Remodelling a Minibinder Against Mycobacterial Pyridoxamine 5'-Phosphate Oxidase

The surface this binder covers is a helix of pyridoxamine 5'-phosphate oxidase from Mycobacterium, plus neighboring loops and a little strand. The binder is a 92-residue helical protein. All structures and binding effects here are computed; none is measured.

Target sequence: MAQRELEELSDAECFELLATGRVGRLVYQDDLGPLAVPVNYAMAGHDIVLRVEGGAKQAAMAQPMLAFEVDHVDEGQQSAWSVLVRGPGAEVDMERIPALLREMDGHFPKPWALGIHNVWLRIVPTTITGRRLGGQRRSW
Starting binder sequence: MSEEDFEAVYFLLRMYAVITFGMKDEGAGEEDIENLVRLFVENFLEEYGEVVRKQSREELLEVYREVLRDLGHEEEADETFEKLYRLLEELR

Predicted complex (target, then binder):
């Protein structure tokens, strides 16, 4: 097995990869400590849009910064990438959701878990980092 | 209607009103408004269709009148509700 090089991604590459995904992990804290919760997401420009339950909203909004992580593994090509976003989150006012749906080019974030997910959360990235492993490089 | 059912129904009806009247105020064409309404309603019913279908037409209309009263559009309630209700029936 050939060794794979780990590449740090540019901001632009990170946003391109985020645009291809549908599921990520919202990272925040509650009474028991840190959590990572899988959620469906969509992109509005560079912002991350999710739908959450009211309890998750309350915990997430109590924090100055949230983290959001997306990754992909392709075992066939022995490659993977990950992107980590950090930034404040805000609840999206109901009156702003129609404009947001148009920004998301018709992508509708659908929750994977059963339950009422009527709270829309928008994360504004202040930092974004990403890494990619694999891919073919020219041999020299 | 339970508190949870009311919240879902109110959300649907308010979103319909916000799309309909808000986009019209921004100068959007009727086709664009109808397309966004359909997109929203189709997705909403995938999650909450059973809740919505439990309500009678009159129950939905009464909540809608409350929504439009809050938005200052109560005079348009009957006509705009008829359009929504036909869409809900189509998407059953």
């Amino acid at each position: 097995m050939a060794q794979r090089e780990l590449e740090e991604l540019s901001d632009a590459e990170c946003f391109e990869l985020l645009a291809t995904g549908r599921v990520g992990r919202l990272v925040y804290q509650d009474d028991l400590g840190p959590l990572a919760v899988p959620v469906n997401y969509a992109m509005a420009g560079h912002d991350i849009v999710l739908r959450v339950e009211g309890g998750a909203k309350q915990a997430a909004m109590a924090q100055p910064m949230l983290a959001f992580e997306v990754d992909h593994v392709d075992e066939g090509q022995q490659s993977a990438w990950s992107v980590l976003v950090r930034g404040p989150g805000a609840e999206v006012d109901m009156e702003r959701i129609p404009a947001l749906l148009r920004e998301m080019d018709g992508h509708f974030p659908k929750p994977w878990a059963l339950g009422i997910h009527n709270v829309w959360l928008r994360i504004v990235p202040t930092t974004i980092t990403g890494r990619r492993l694999g891919g073919q490089r020219r041999s020299w | 209607m339970s508190e949870e059912d009311f919240e879902a129904v109110y959300f649907l009806l308010r979103m319909y009103a916000v799309i309909t009247f808000g986009m019209k105020d921004e100068g959007a064409g009727e086709e664009d408004i109808e397309n966004l309404v359909r997109l929203f309603v189709e997705n909403f019913l995938e999650e909450y269709g059973e809740v919505v279908r439990k309500q009678s037409r009159e129950e939905l209309l009464e909540v809608y009148r409350e929504v439009l009263r809050d938005l200052g559009h109560e005079e348009e309630a009957d006509e705009t509700f008829e359009k929504l209700y036909r869409l809900l029936e189509e998407l059953r």

The target helix offers greasy Met94, Ile97, Pro98 and Leu101, flanked by charged Glu95 and Arg102. The loops add Phe108, Lys110, Pro111 and the stretch from Leu114 to His117; Arg51 and Trp120 lie on strands. In the starting model, binder helix 1 lays Phe11, Arg14, Met15, Val18 and Ile19 along the target helix. Binder helix 2 brings Leu36 to Pro98, Leu101 and Arg102, Phe40 and Asn43 to Phe108, and Glu46 to Lys110. Each trial mutates the incumbent, the best design so far.

1. Problem: On binder helix 2, the starting design takes L36V/G49R. How does the pair fare? Solution: The calculation is indifferent, and the incumbent stays. Leu36 packs against the target's Pro98, Leu101 and Arg102; Val36 keeps all but Leu101, probably because it is shorter. Neither Gly49 nor Arg49 holds a steady contact. The binder shifts, giving up Glu26's salt bridge to target Arg102 while its Phe44 gains target Arg51.

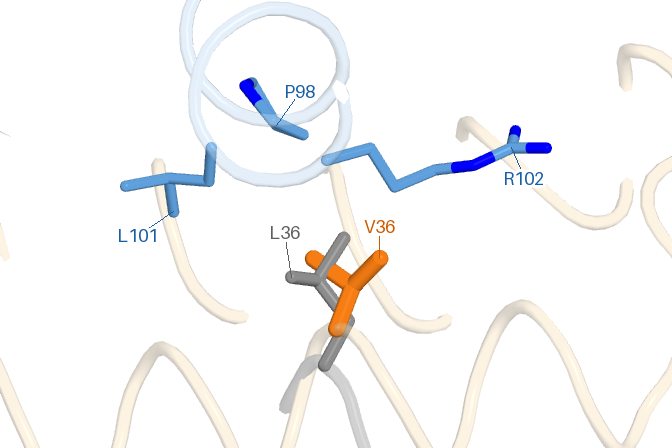
Close-up of L36V, with the old side chain in gray, the new one in orange and the target's Pro98, Leu101 and Arg102 in blue. In every panel, a dashed line is a polar contact in that particular model; only those that persist from model to model count as bonds in the text.

2. Problem: F40Y adds a hydroxyl to an aromatic ring on binder helix 2. Does it matter? Solution: No real change is expected, so the incumbent is kept. Both Phe40 and Tyr40 pack on the target's Phe108, which suggests that the shared ring does most of the work. Binder Arg14 loses its salt bridge to target Glu95 in this model.

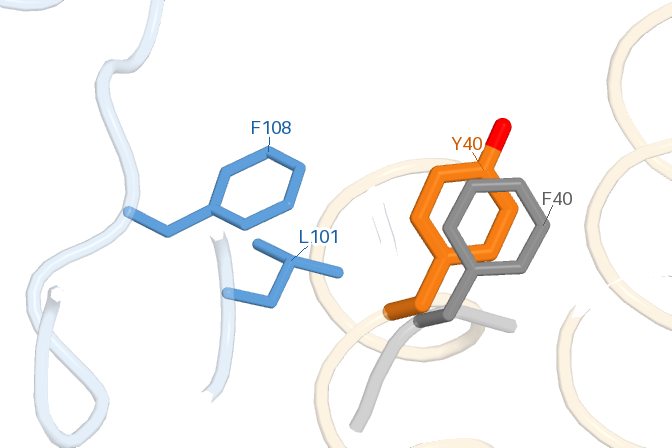
Close-up of F40Y with the target's Leu101 and Phe108.

3. Problem: F11Y makes the same kind of swap on binder helix 1. What follows? Solution: This mutation is favored by the calculation and becomes part of the incumbent. Phe11 packs on the target's Met94; Tyr11 does too, and also hydrogen-bonds to target Trp120. The added hydroxyl plausibly explains the gain, though binder Tyr48 also picks up a hydrogen bond to the backbone of target Gly115.

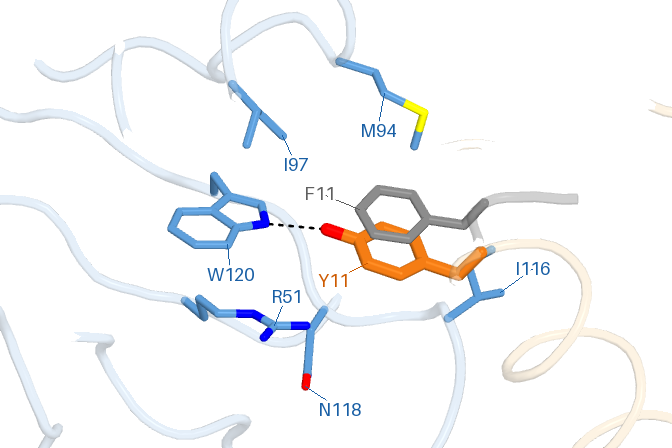
Close-up of F11Y with the target's Arg51, Met94, Ile97, Ile116, Asn118 and Trp120.

4. Problem: L36F puts an aromatic ring at a leucine position on binder helix 2. Is it accommodated? Solution: It is strongly disfavored, and the incumbent stands. Leu36 packs on the target's Pro98, Leu101 and Arg102, but with Phe36 the model finds no dependable docking, so new contacts cannot be read. The larger ring may simply not fit.

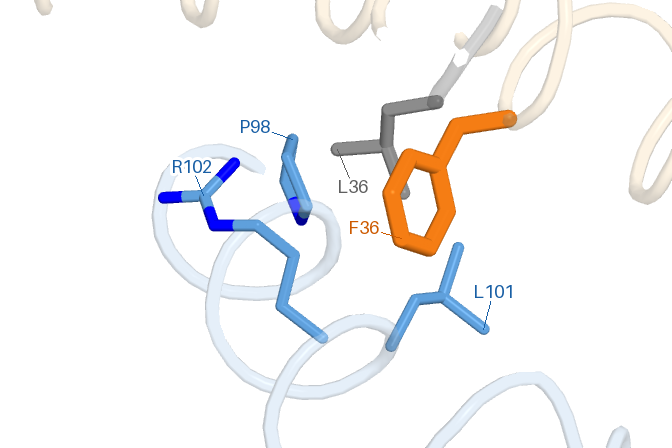
Close-up of L36F with the target's Pro98, Leu101 and Arg102.

5. Problem: V37A trims the next side chain along binder helix 2. What does it cost? Solution: Nothing appreciable is predicted, and the incumbent remains. Neither Val37 nor Ala37 has a steady target contact, which fits the flat result. Binder Glu47 does lose its packing on target Pro111, with no visible penalty.

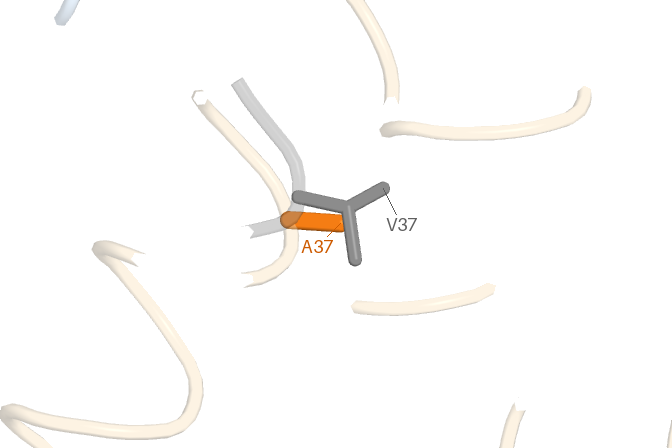
Close-up of V37A, with no target residue near enough to be drawn.

6. Problem: I19E on binder helix 1 is combined with N43R/E47M on helix 2. What is the verdict? Solution: The trio is expected to hurt badly and is dropped. In the incumbent, Ile19 packs on the target's Pro98, Asn43 on Phe108 and Glu47 on Pro111; the variant has no trustworthy pose to compare. A charge replacing greasy Ile19 is a plausible culprit, but the mutations are never separated.

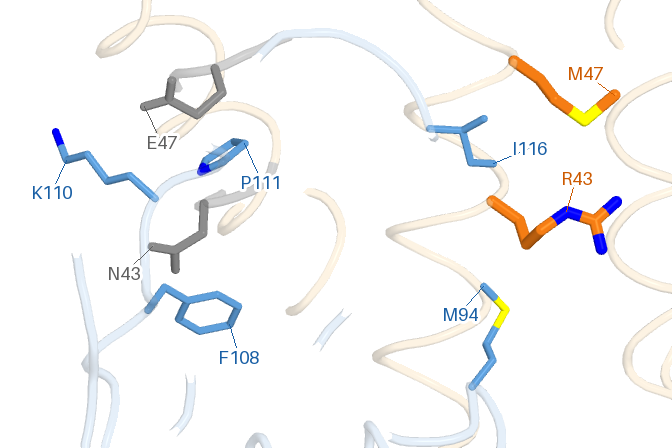
Close-up of E47M and N43R, laid onto the earlier design's pose, with the target's Met94, Phe108, Lys110, Pro111 and Ile116.

7. Problem: E47W replaces an acid on binder helix 2 with a large aromatic. Is that an improvement? Solution: The calculation disfavors it, so the incumbent holds. Glu47 packs on the target's Pro111, whereas Trp47 moves to Lys110 and the whole binder shifts. Tyr11 and Met15 leave target Met94, and Val18 leaves Glu95; new contacts from Tyr11 to Arg51 and Leu114 do not make up for this. The bulk of tryptophan may force the shift.

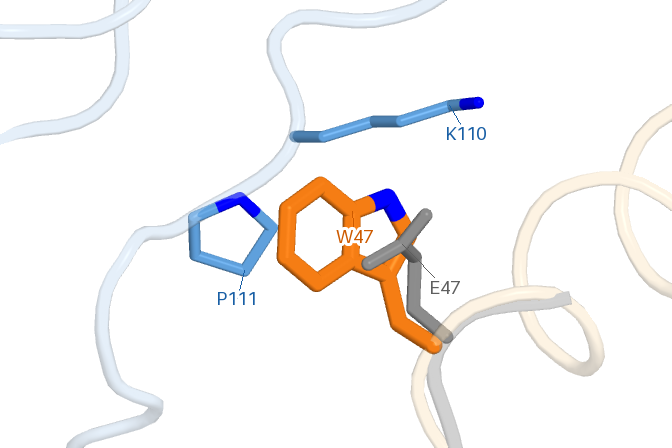
Close-up of E47W, with the old binder laid onto the new pose, and the target's Lys110 and Pro111.

8. Problem: R14F/E47K changes one charged residue on each of the two contacting helices. How does it rank? Solution: Below the incumbent, which is retained; the pair is expected to hurt. Phe14 still packs on the target's Met94, as Arg14 does, but Lys47 loses Glu47's contact with Pro111. The pose moves, and Tyr11 gives up both Met94 and its hydrogen bond to Trp120. Lys47 adds positive charge near target Lys110, a possible handicap, though the two mutations are not isolated.

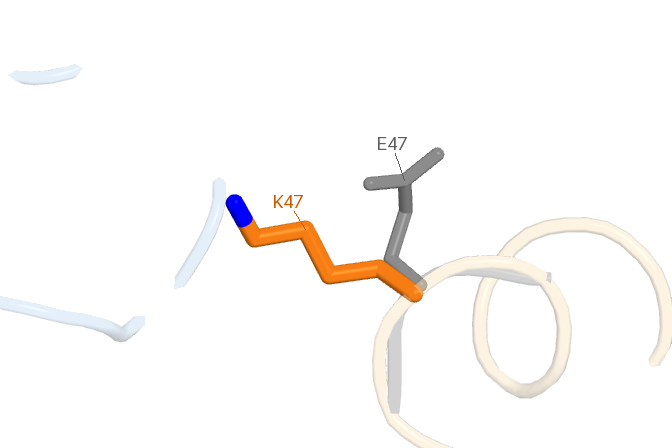
Close-up of E47K, with the old binder laid onto the new pose and no target residue near enough to be drawn.

9. Problem: V18N makes a greasy position on binder helix 1 polar. Can the interface absorb it? Solution: Apparently so: the prediction is level, and the incumbent is unchanged. Val18 packs on the target's Met94, Glu95 and Pro98; the Asn18 side chain instead hydrogen-bonds to the backbone of Met94. That bond may offset the lost packing.

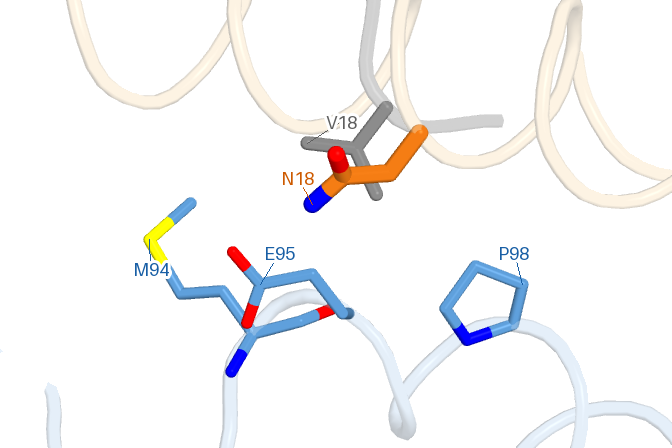
Close-up of V18N with the target's Met94, Glu95 and Pro98.

10. Problem: E7K reverses a charge near the start of binder helix 1. Does the sign matter? Solution: Hardly, by this calculation, and the incumbent stays. Glu7 packs on the target's Ile116, while Lys7 has no steady contact. The contact probably contributes little.

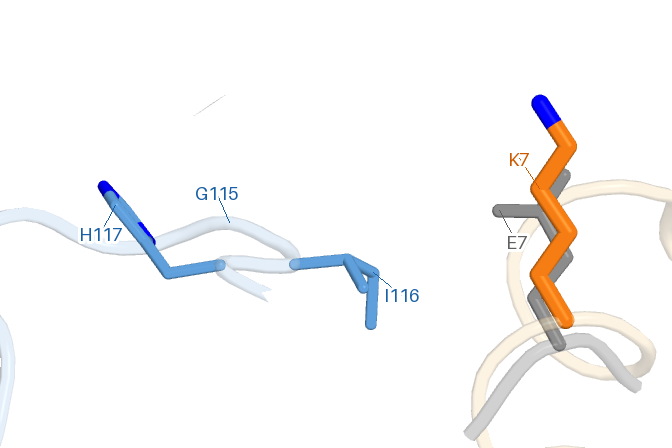
Close-up of E7K with the target's Gly115, Ile116 and His117.

11. Problem: E7R/R14L on binder helix 1 joins Y48R on helix 2. What happens? Solution: The combination is heavily disfavored and discarded. It replaces Glu7 on the target's Ile116, Arg14 on Met94, and Tyr48's hydrogen bond to the backbone of Gly115; no reliable docking emerges. Since E7K alone is neutral, the loss more likely involves Arg14 or Tyr48, but nothing here tells them apart.

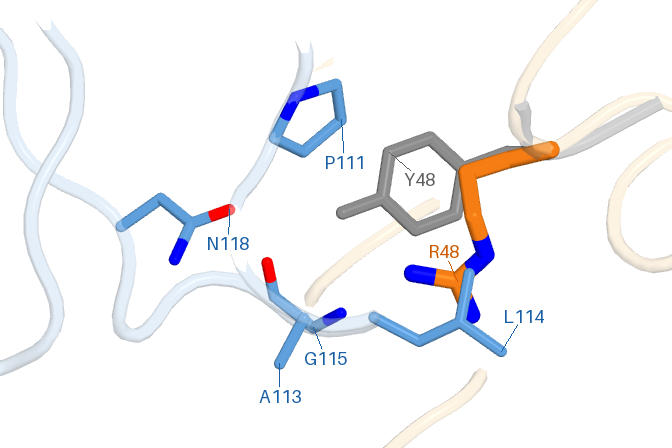
Close-up of Y48R, laid onto the earlier design's pose, with the target's Pro111, Ala113, Leu114, Gly115 and Asn118.

12. Problem: Y11F/L36A/F40Y alters three contact positions at once. Where does it land? Solution: Far below the incumbent, which is kept. At stake are Tyr11's hydrogen bond to the target's Trp120 and Leu36's packing on Pro98, Leu101 and Arg102, and the model cannot place the variant reliably. F40Y is neutral by itself in the starting design, so suspicion falls on the lost hydroxyl and the small alanine, without proof.

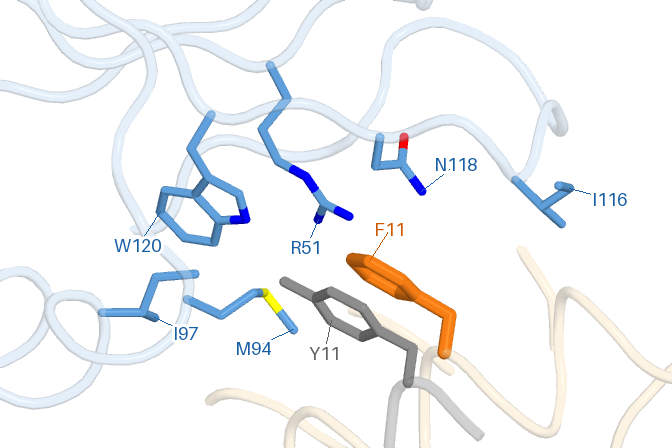
Close-up of Y11F with the target's Arg51, Met94, Ile97, Ile116, Asn118 and Trp120.

13. Problem: V18L enlarges a greasy side chain on binder helix 1. Is there room? Solution: The change is expected to help, and Leu18 joins the incumbent. It packs on the target's Met94 and Glu95, while Met15 takes up the Pro98 contact that Val18 had. Glu47 also reaches Leu114. Leucine's extra greasy surface is a likely reason.

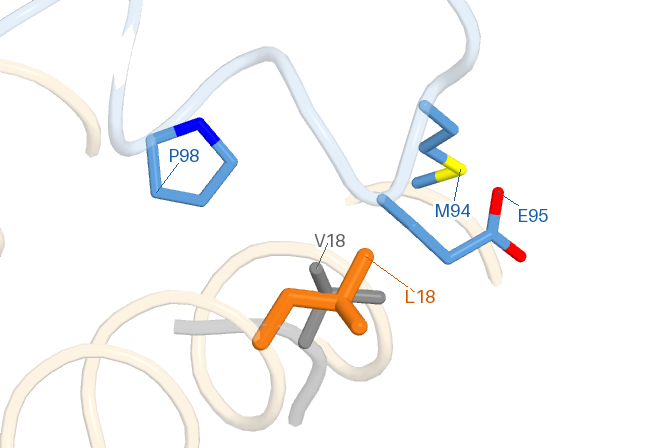
Close-up of V18L with the target's Met94, Glu95 and Pro98.

14. Problem: Y48Q swaps an aromatic for an amide on binder helix 2. What changes? Solution: The predicted standing barely moves, so the incumbent is retained. Tyr48 packs on the target's Gly115 and Ile116 and bonds to the latter's backbone; Gln48 keeps packing on Ile116 and hydrogen-bonds to Asn118. One polar contact seems to stand in for another.

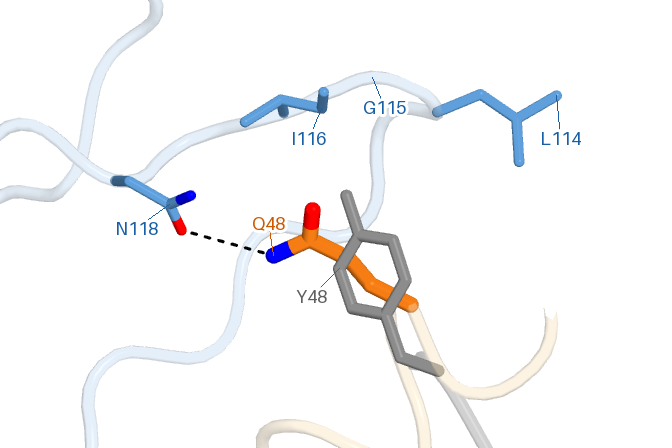
Close-up of Y48Q with the target's Leu114, Gly115, Ile116 and Asn118.

15. Problem: R14K/M15D alters neighbors on binder helix 1. Does the helix still dock? Solution: Not dependably; the pair is strongly disfavored, and the incumbent remains. Arg14 packs on the target's Met94 and pairs with Glu95, while Met15 packs on Met94, Ile97 and Pro98. Lysine keeps the positive charge, so an aspartate amid greasy residues is the likelier fault, though it is not tested alone.

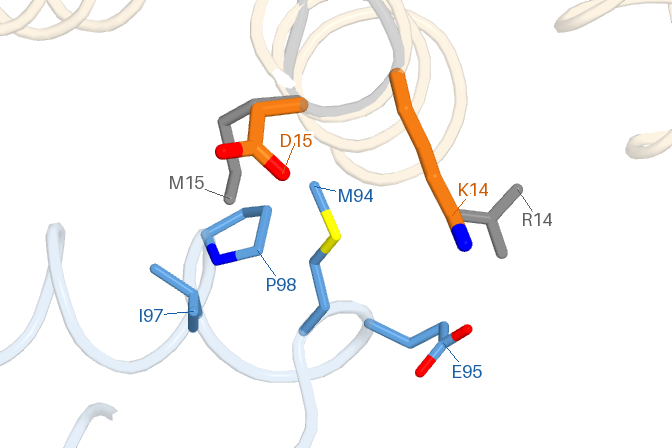
Close-up of M15D and R14K, laid onto the earlier design's pose, with the target's Met94, Glu95, Ile97 and Pro98.

16. Problem: F6Y adds a hydroxyl near the start of binder helix 1. Is it felt? Solution: Scarcely; the calculation calls it even, and the incumbent stays. Neither Phe6 nor Tyr6 steadily touches the target, which fits. Elsewhere, Phe40 gains target Leu101 and Tyr11 loses Ile116.

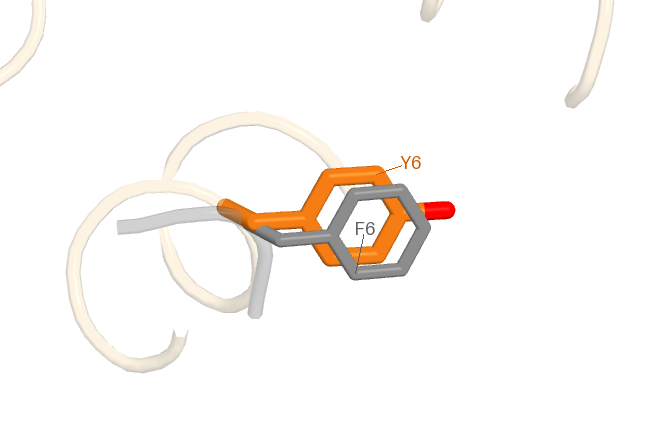
Close-up of F6Y, with no target residue near enough to be drawn.

17. Problem: D32E/F44Y on binder helix 2 comes with L87I on helix 4. What is the net effect? Solution: The set is favored, and all three mutations enter the incumbent. Asp32 has no steady contact, but Glu32 forms a salt bridge with the target's Arg102, perhaps thanks to its longer side chain; Glu26 loses its own bridge there. Tyr44 trades Phe44's packing on Ile116 for a glancing touch on Asn118, and residue 87 is out of contact. No single mutation can claim the gain.

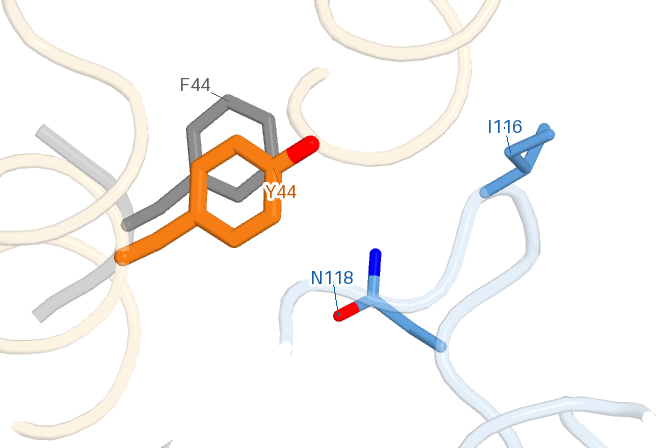
Close-up of F44Y with the target's Ile116 and Asn118.

18. Problem: Y11W/E26D on binder helix 1 is paired with L36Y on helix 2. Do they improve matters? Solution: They are expected to hurt, and the incumbent survives. Trp11 still packs on the target's Met94 and Asn118 but lacks Tyr11's hydrogen bond to Trp120, a plausible part of the loss. Asp26, like Glu26, only grazes Arg102. Tyr36 packs on Leu101 and Arg102, yet Phe40 lets go of Leu101. The shares remain unknown.

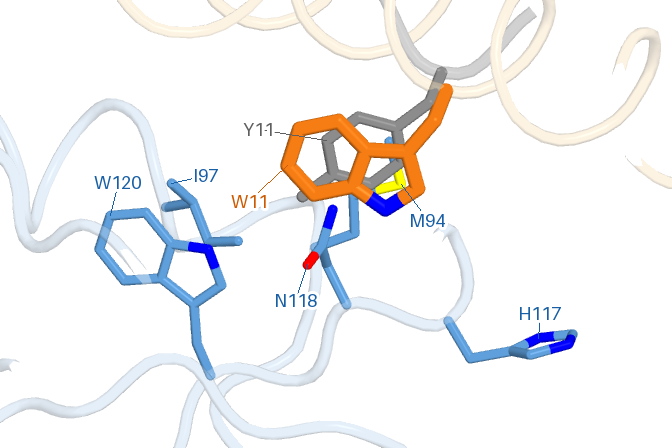
Close-up of Y11W with the target's Met94, Ile97, His117, Asn118 and Trp120.

19. Problem: A28V, in the loop between the binder's contacting helices, is joined to Y48Q. What does the pair do? Solution: It is favored by the calculation, and both mutations are carried forward. Ala28 merely brushes the target's Arg102, whereas Val28 packs on it. Gln48 gives up Tyr48's packing on Leu114 but keeps the hydrogen bond to the backbone of Gly115. Y48Q is neutral alone in an earlier incumbent, so Val28's larger side chain may matter more, but this is not isolated.

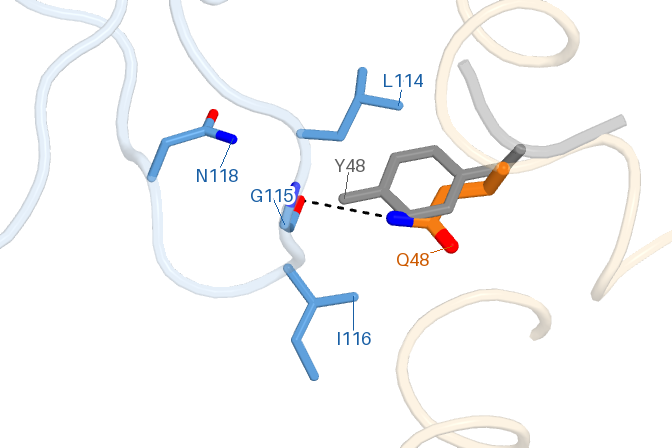
Close-up of Y48Q with the target's Leu114, Gly115, Ile116 and Asn118.

The last incumbent is the overall best, predicted to be far better than the starting design. It carries F11Y, V18L, A28V, D32E, F44Y, Y48Q and L87I.

Final binder sequence: MSEEDFEAVYYLLRMYALITFGMKDEGVGEEEIENLVRLFVENYLEEQGEVVRKQSREELLEVYREVLRDLGHEEEADETFEKLYRILEELR

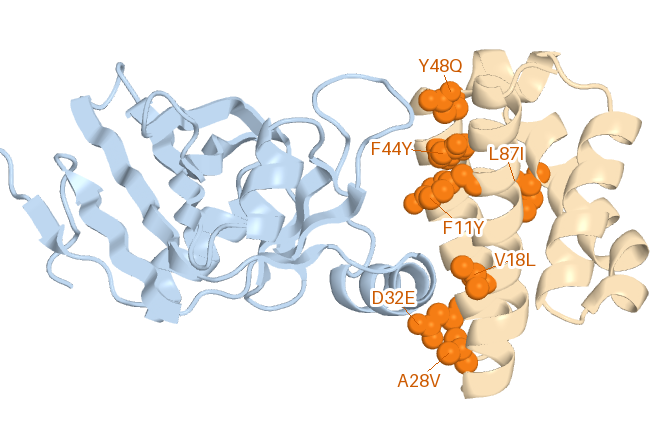
The whole final complex, with the target in pale blue, the binder in pale orange and the side chains that differ from the start as orange spheres.

What this target wants from a binder, as far as the predictions go, is a greasy helix edged with well-placed polar groups. Along the target's Met94, Ile97 and Pro98, they favor tyrosine at binder position 11, for its ring and its bond to Trp120, and leucine at 18, where asparagine is merely tolerated. Met15 and Ile19 are best left greasy; acids there appear only in failed combinations. Arg14 suits Met94 and Glu95, though its replacements are never tested alone.

On binder helix 2, position 36 wants leucine: valine is tolerated, phenylalanine is strongly disfavored, and alanine and tyrosine occur only in losing sets. Position 40 needs an aromatic ring for Phe108. Near Arg102, Glu32 and Val28 look useful, with the doubt that each arrives in company. Glu47 suits the area around Arg51 and Pro111; tryptophan there is disfavored, and lysine and methionine fare badly in combinations. Position 48 accepts tyrosine or glutamine, either of which can hydrogen-bond to the 114–118 loop, while arginine appears only in a failed set. Glu46 faces Lys110 throughout, but is never varied.

The predictions advise against oversized rings at position 36 or 47 and against charges buried in the greasy strip. Positions 6, 7 and 37 tolerate the single changes tried, so they offer little leverage.